Student: What surface does the binder cover on this tail fiber assembly protein from Leminorella grimontii?

Tutor: An exposed strand edge, a short helix beside it, and proline-rich loops leading into an acidic stretch. The structures and the changes in binding all come from computation, not measurement.

Student: The target is: MKYAIVNGQGIVENVVIADDTSAFDITGLYVVEVDAAGPGWIYQDGKFSPPPEPELTGAELHVAAEGEKLARLQAANVIIAMLADAVEFSMATPAEHQRYDEWRRYRVLLTRVDTAAVPVNWPLSPAE

The starting binder is: HLSREERRRIAEEIFRPSYPHGPLEYEETVYEKDGYVIAEIDATAYRLDGTPVFKERLTIIEPQ

This is the structural model for those sequences.
């Protein structure tokens, strides 16, 4: 059994998992048996709703975009490295040559992405 | 009785829907009272930049 402990502001401040309410002291508590509620949820008009998601700051968005740029560069580097051997040893098919050129162009565009922009302008990834 | 790993899995299932983004850190205290084993798990939610947002509790009570 899952029990939500609701405070005077209608916020779930604790969730108790127990067999029943005899397992803990409920004196002075507002206890509601729940199936789909968690800590931080809002109890209003007999219903539980999840808390609002925290708003991301500009600094948080910039950090996230820097991480995304790094991840895209690393993926491009792996694919380019895999194709480079076939090109170097004259074993690449025409399709592999085209993919090699497309991924290298994409990597150049990635290096120029302004991660502080709102919104960030990501180049389209080559199809894989 | 639930293991520490099982309690951590339960905590993640309960807290993650409230805070789908950013890190969650858990602190667990386990004690006995009145024939029960009580595990109190405090979760601290963080913004993506590492700033704490708030702290909430899950309590798991098992008979000995």
């Amino acid at each position: 059994m899952k029990y939500a402990i609701v405070n005077g502001q209608g916020i779930v401040e604790n969730v108790v998992i127990a067999d029943d309410t005899s397992a803990f002291d409920i004196t002075g508590l507002y206890v509601v048996e729940v199936d789909a509620a968690g800590p931080g949820w809002i109890y209003q008009d007999g219903k539980f709703s999840p808390p609002p998601e925290p708003e991301l700051t500009g600094a948080e968005l910039h950090v996230a975009a820097e991480g995304e740029k790094l991840a895209r560069l690393q993926a491009a580097n792996v694919i380019i490295a895999m194709l480079a051997d076939a090109v170097e040893f004259s074993m690449a098919t025409p399709a592999e040559h085209q993919r090699y050129d497309e991924w290298r162009r994409y990597r150049v565009l990635l290096t120029r992405v302004d991660t502080a922009a709102v919104p960030v302008n990501w180049p389209l990834s080559p199809a894989e | 009785h639930l293991s520490r790993e099982e309690r951590r899995r339960i905590a993640e299932e309960i807290f993650r829907p409230s805070y789908p983004h950013g890190p969650l850190e858990y602190e667990e205290t386990v004690y006995e009272k009145d024939g029960y084993v009580i595990a109190e798990i405090d979760a601290t939610a963080y913004r993506l930049d590492g700033t704490p947002v708030f702290k909430e509790r899950l309590t798991i009570i098992e008979p000995q």

How do they meet?

Tutor: The binder's third strand pairs with the target's Val15 and Ile17. Its first helix lies over the target's Pro39, Trp41 and Pro51, and its loops reach the target's Glu53 and Glu60. Every substitution is in the binder and is judged against the reference, the best design so far.

Student: Take S18A/R47K/R57A. The binder's Ser18 hydrogen-bonds to the target's Trp41 and Pro39 backbone, Arg47 forms a salt bridge with target Glu60, and Arg57 lies against target Asn14. Should we expect improvement?

Tutor: No, expect no meaningful change. Ala18 touches only target Pro51, Lys47 finds no steady partner, and Ala57 grazes the target strand. The lost polar contacts appear dispensable here.

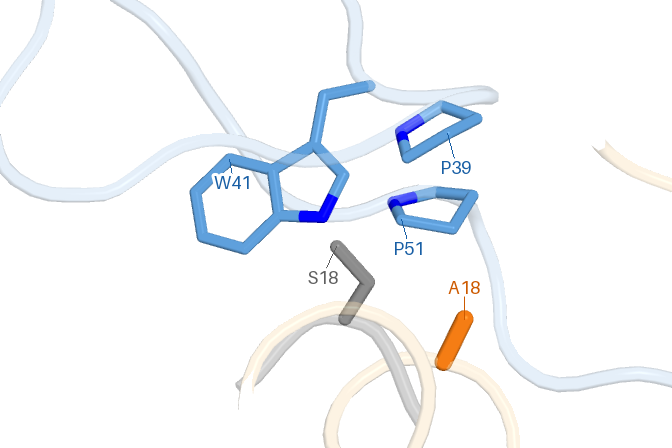
S18A near target Pro39, Trp41 and Pro51, with the old side chain gray, the new one orange and target residues blue. Each close-up shows one of several predicted models, with close polar atoms joined by dashes; the description keeps to bonds found in a majority of the models.

Student: Any benefit from S18E/L48Y/R57Y? Besides Ser18 and Arg57, this replaces loop residue Leu48, which only brushes target Glu60.

Tutor: None, it's a predicted liability. Glu18 still hydrogen-bonds to target Trp41, Tyr48 meets target Glu60 and Val63, and Tyr57 hardly engages. A charge among the target's prolines may be costly, but it isn't isolated.

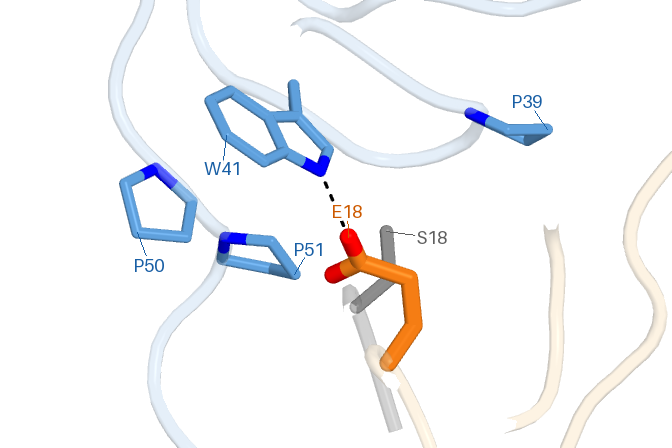
S18E beside target Pro39, Trp41, Pro50 and Pro51.

Student: The binder's Thr59 pairs with the target strand, hydrogen-bonds to its Asn14 and touches its Val16. Is T59F predicted to bind more strongly or more weakly?

Tutor: More weakly. No reliable pose emerges, so contacts can't explain why this background takes it poorly.

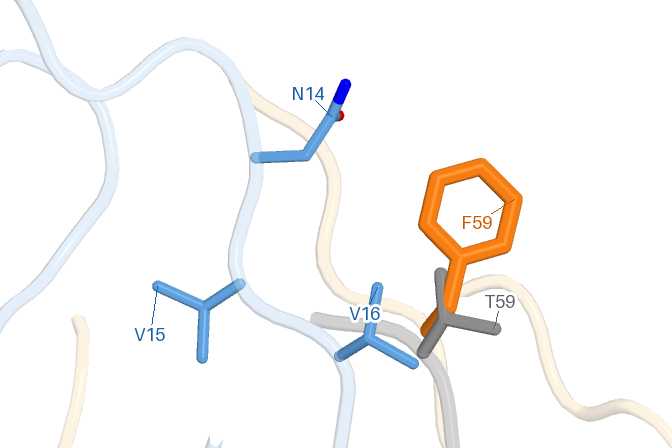
T59F with target Asn14, Val15 and Val16.

Student: Verdict on L58I? Leu58, in the same strand, rests on target Val15 and Ile17.

Tutor: Predicted beneficial, and it becomes the reference. Ile58 contacts target Val15 and Pro39, while the binder's Tyr19 and Val53 gain target Pro54. Beta-branched residues favor strands, so isoleucine may steady this edge and adjust how the binder sits.

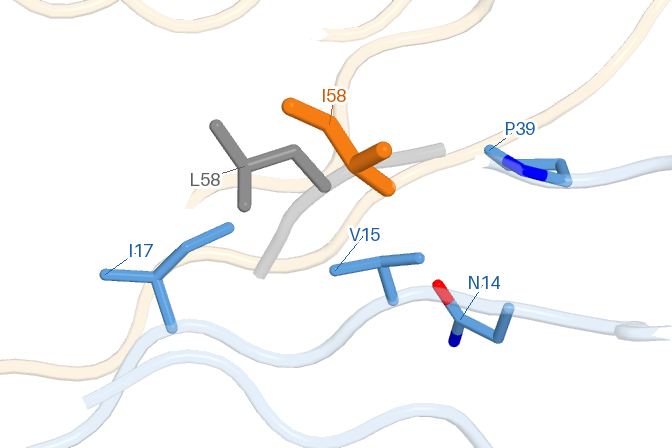
L58I among target Asn14, Val15, Ile17 and Pro39.

Student: Does F15Y/R47D/D49G retain, exceed or fall short of the reference? Helix residue Phe15 covers target Pro39, while Arg47 and Asp49 both sit by target Glu60.

Tutor: It falls far short in the prediction. Tyr15 keeps its contact, but Asp47 and Gly49 have no steady partners, and the binder lets go of target Pro54. An acid replacing arginine plausibly suits this acidic stretch badly.

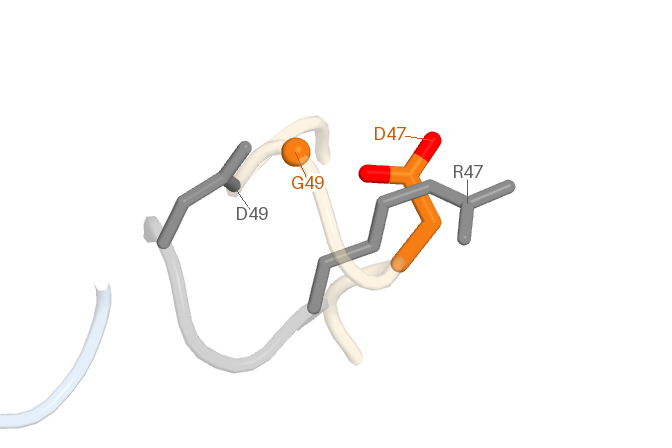
R47D and D49G, with the old binder laid onto the new pose and no target residue close enough to draw.

Student: What does Y36K/D49Y/I58V do? The binder's Tyr36 leans on target Ala23, Asp49 is near the like-charged target Glu60, and Ile58 touches target Val15 and Pro39.

Tutor: Decline, predicted to be large. Without a trustworthy pose, the cause stays unclear.

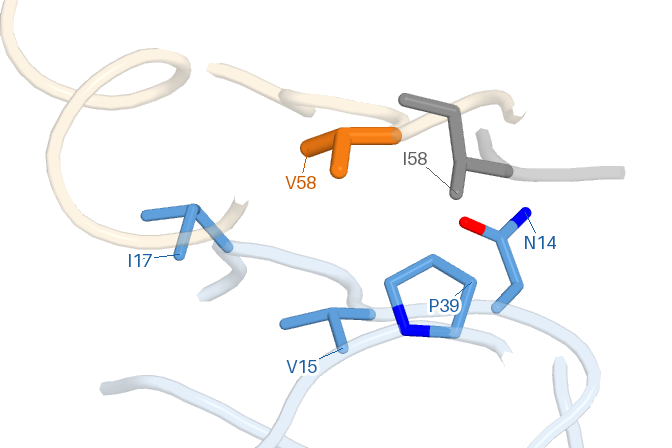
I58V with target Asn14, Val15, Ile17 and Pro39.

Student: With L48P/I58L/T59I, should we expect improvement? Leu48 now contacts target Glu60 and Val63, and Ile58 and Thr59 line the target strand.

Tutor: No, expect a decline. Pro48 keeps those partners, Leu58 trades target Pro39 for Ile17, and Ile59 loses the hydrogen bond to target Asn14. Undoing the helpful L58I probably contributes.

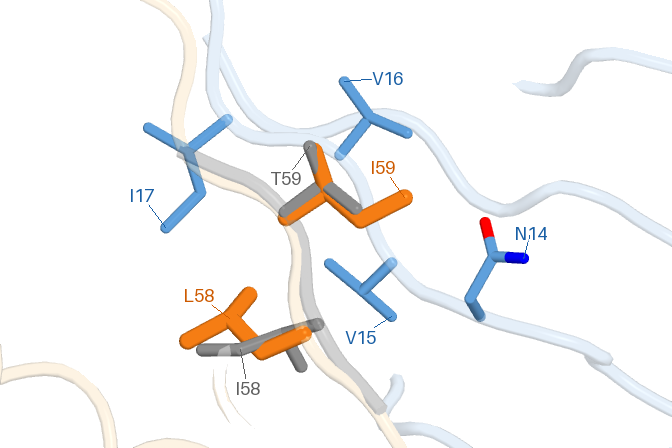
T59I and I58L along target Asn14 to Ile17, with the old binder laid onto the new pose.

Student: Any benefit from L48H/E56G/T59F? Leu48 and Thr59 sit as before, and the binder's Glu56 lies against target Pro39.

Tutor: Yes, a predicted benefit, and all three carry forward. His48 stays on target Glu60, Gly56 nearly releases target Pro39, and Phe59 covers target Asn14 and Val16 with strand pairing intact. Binder Arg57 gains a backbone hydrogen bond to that asparagine. T59F hurt alone in the starting binder, so its effect seems to depend on its neighbors, perhaps Ile58 or Gly56.

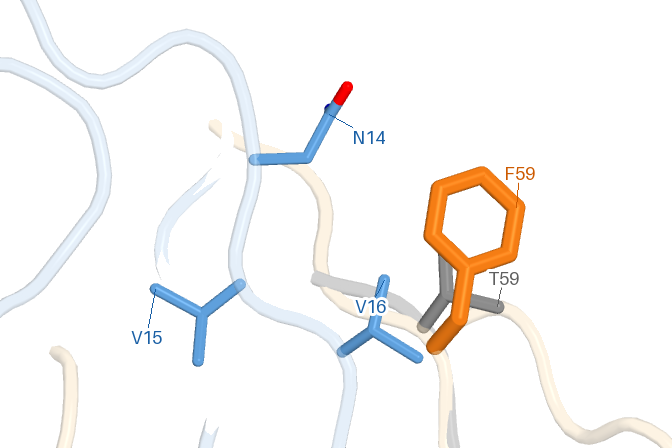
T59F alongside target Asn14, Val15 and Val16.

Student: Stronger or weaker with Y19F/G22F/P23I? In this binder loop, Tyr19 touches target Pro54, while Gly22 and Pro23 have no steady partners.

Tutor: Neither, predicted about equal. Phe19 keeps its contact, Phe22 reaches target Glu53, Pro54 and Leu56, and Ile23 stays free. Binder contacts with target Ile17 and Pro51 slip, possibly cancelling the gain.

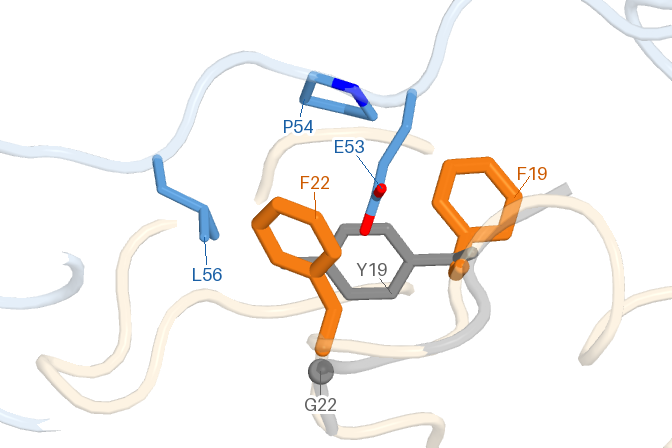
G22F and Y19F near target Glu53, Pro54 and Leu56.

Student: Verdict on F59Y/I60A/I61V? Phe59 covers target Asn14 and Val16, Ile60 rests on target Ile17, and Ile61 on target Val16 and Phe24.

Tutor: Predicted strongly detrimental. Tyr59 keeps the same contacts, but Ala60 scarcely reaches target Ile17, and Val61 shifts to target Ala23. The backbones still pair, so lost hydrophobic packing is a likely cause.

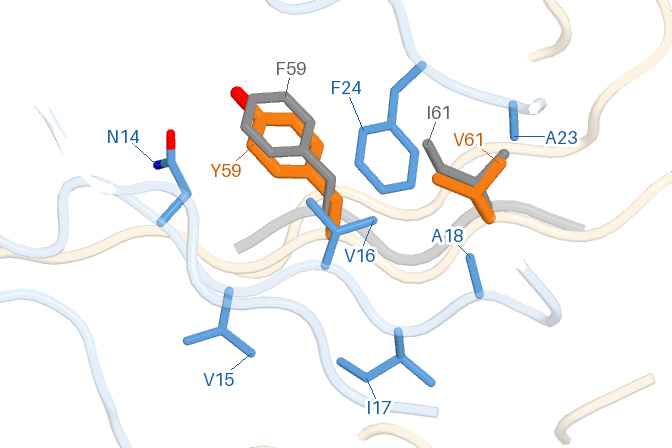
F59Y and I61V by target Asn14 to Ala18, Ala23 and Phe24.

Student: Does S18L/Y36F/F59L retain, exceed or fall short of the reference? Ser18 meets target Trp41 and Pro51, Tyr36 target Ala23, and Phe59 target Asn14 and Val16.

Tutor: It is computed to fall far short. Phe36 keeps its contact, but Leu18 loses target Pro51, Leu59 loses target Asn14, and the binder's helix leaves target Ile17. Leucine may fit either site poorly.

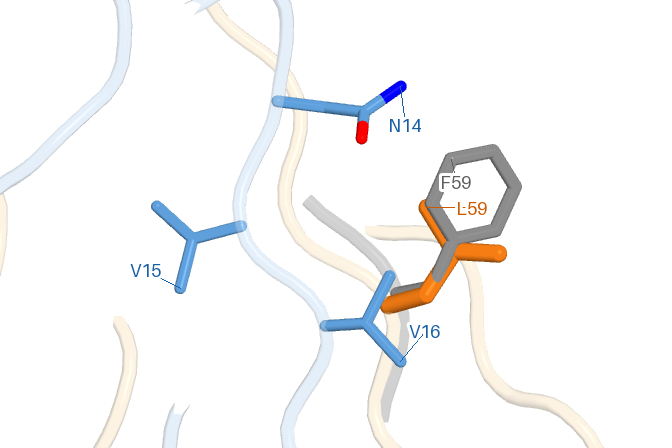
F59L with target Asn14, Val15 and Val16.

Student: What is the effect of Y19F alone, where the tyrosine sits on target Pro54?

Tutor: None predicted. Phe19 sits there too, suggesting the hydroxyl adds little.

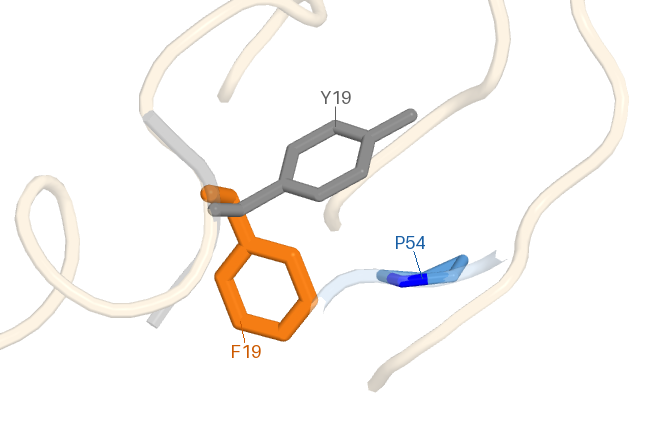
Y19F beside target Pro54.

Student: Should we expect I14V/F15K/H21G to help? The binder's Ile14 touches target Ile17, Phe15 covers target Pro39, and His21 grazes target Glu53.

Tutor: No, expect a decline. Val14 moves to target Val15, Lys15 hardly meets target Pro39, and Gly21 has no steady partner. Aromatic rings stack well on proline, so losing that ring may matter.

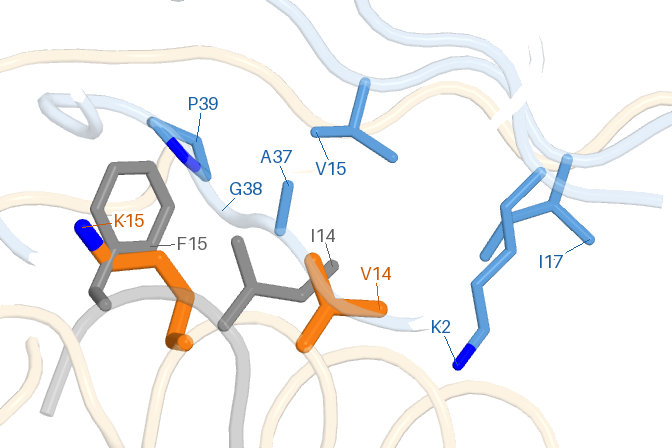
I14V and F15K near target Val15, Ile17 and Pro39.

Student: Any benefit from Y36D/I60Q/I61S? Tyr36 contacts target Ala23, and the isoleucines cover target Val16, Ile17 and Phe24.

Tutor: None, it's a large predicted liability. Asp36 nearly loses its partner, Gln60 still touches target Ile17, and Ser61 keeps target Phe24 but loses Val16. Polar groups probably compensate poorly for the water they displace from this hydrophobic patch.

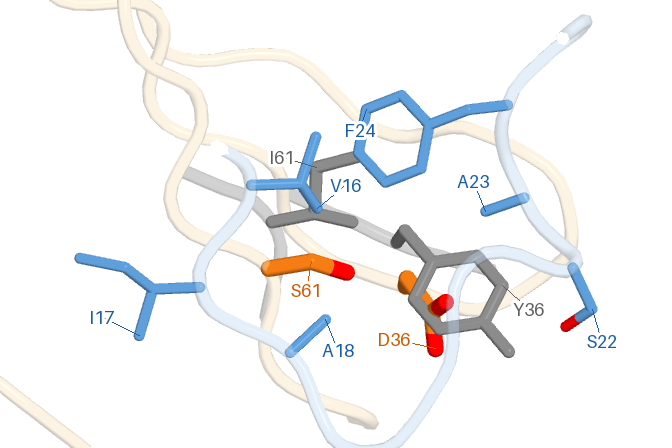
I61S and Y36D by target Val16, Ile17, Ala23 and Phe24.

Student: Stronger or weaker with Y19G/R47H/I60E? Tyr19 rests on target Pro54, Arg47 engages the target's Glu60 and Glu55 backbone, and Ile60 covers target Ile17.

Tutor: Predicted much weaker, with no dependable pose. Losing a ring and placing a charge against target Ile17 could both hurt, though there are no contacts to confirm it.

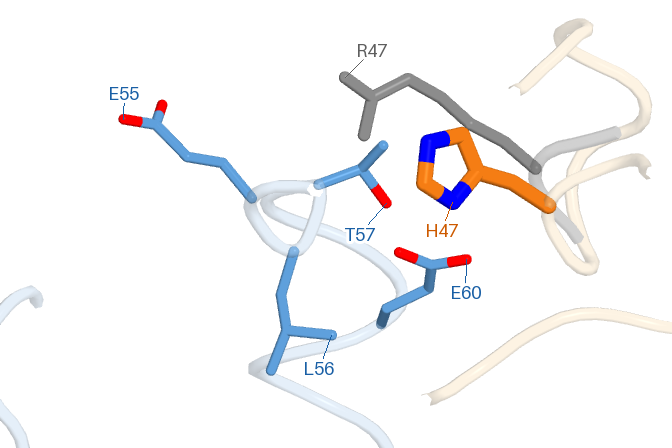
R47H near target Glu55, Leu56, Thr57 and Glu60.

Student: Verdict on P63H? Near the binder's end, Pro63 just skims target Asp19.

Tutor: Predicted neutral. His63 makes no lasting contact, as suits a peripheral position.

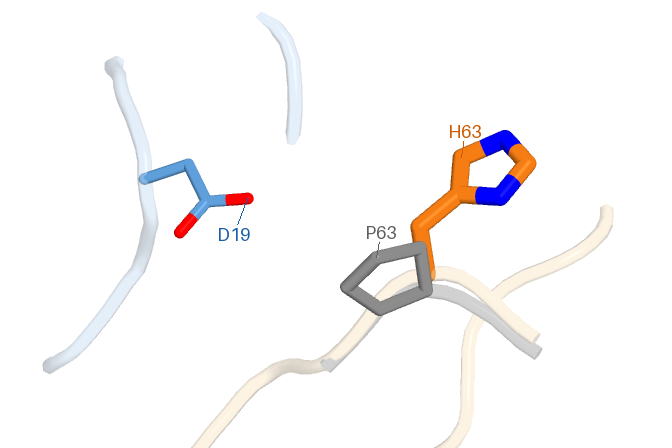
P63H near target Asp19.

Student: Does F15W/H48L/I60N retain, exceed or fall short of the reference? Phe15, His48 and Ile60 touch target Pro39, Glu60 and Ile17, respectively.

Tutor: It is predicted to fall short. Trp15 stays on the proline and Leu48 makes a backbone hydrogen bond to the glutamate, but Asn60 hardly reaches the isoleucine. Uncovering target Ile17 is a plausible cause.

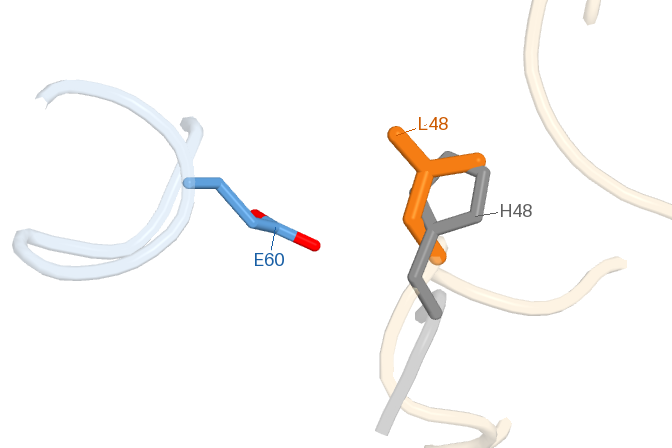
H48L beside target Glu60.

Student: What comes of S18V/G22F/P63H? Ser18 hydrogen-bonds to target Trp41 and touches target Pro51, Gly22 has no partner, and Pro63 skims target Asp19.

Tutor: Improvement, as predicted, making this the reference. Val18 nestles against target Trp41 and Pro51, Phe22 spreads over target Glu53, Pro54 and Leu56, and His63 stays free. P63H was neutral alone, so the added nonpolar packing likely helps, though Val18 and Phe22 can't be credited separately.

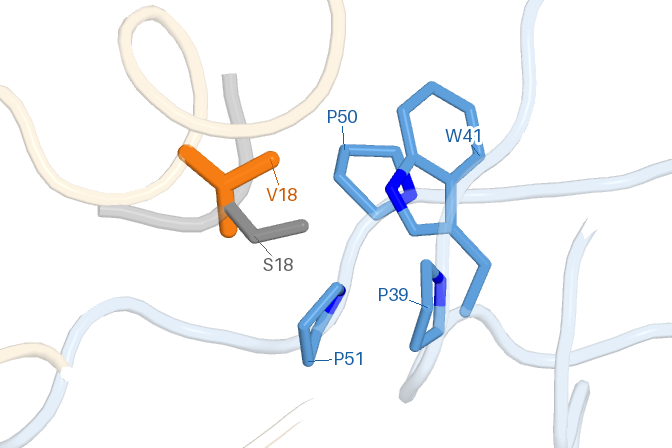
S18V among target Pro39, Trp41, Pro50 and Pro51.

Student: Should we expect improvement from Y19F/F22V/G56A? Tyr19 touches target Pro54, Phe22 spans target Glu53, Pro54 and Leu56, and Gly56 grazes target Pro39.

Tutor: No, expect a decline. Phe19 keeps its contact, Val22 only brushes target Leu56, and Ala56 meets target Pro39. Y19F was harmless earlier, which points to the lost ring at 22, the added methyl at 56, or both.

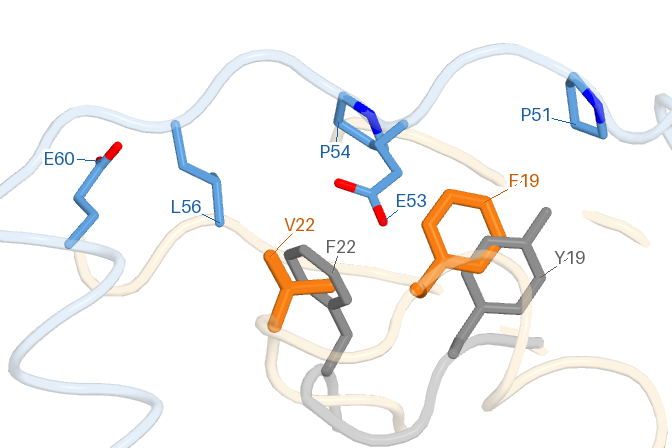
F22V and Y19F near target Glu53, Pro54 and Leu56.

Student: Which design is best overall?

Tutor: The one carrying S18V/G22F/L48H/E56G/L58I/T59F/P63H, predicted to bind far better than the start, with a confidently modelled interface.

Its sequence is: HLSREERRRIAEEIFRPVYPHFPLEYEETVYEKDGYVIAEIDATAYRHDGTPVFKGRIFIIEHQ

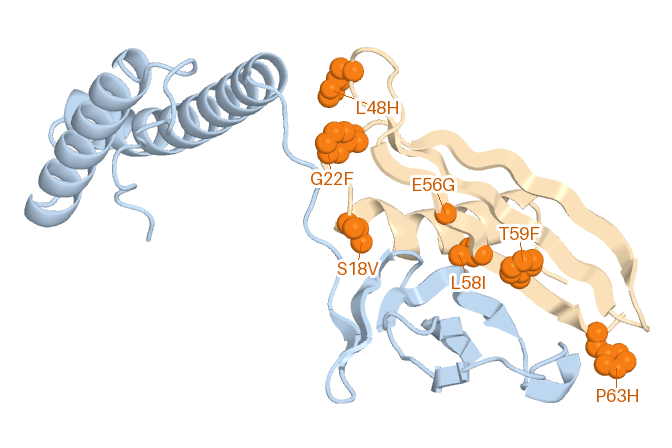
The final complex, with the target pale blue, the binder pale orange and the changed side chains as orange spheres.

Student: What does this target want from a binder?

Tutor: The predictions favor a strand paired with target Val15 and Ile17 and lined with hydrophobic side chains: isoleucine at binder positions 58, 60 and 61, and phenylalanine at 59 given suitable neighbors. They also favor rings at binder positions 15, 19 and 22 over target Pro39 and Pro54, a compact residue such as valine at 18 against target Trp41 and Pro51, and Tyr36 over target Ala23. Arginine at 47 suits target Glu60, although its salt bridge appears dispensable.

They disfavor small or polar replacements at binder positions 60 and 61, charges at 15 or 36, longer side chains at 18, and an acid at 47. Most of these were changed alongside other residues, so the overall preference for nonpolar packing beside the paired strand is firmer than any single assignment.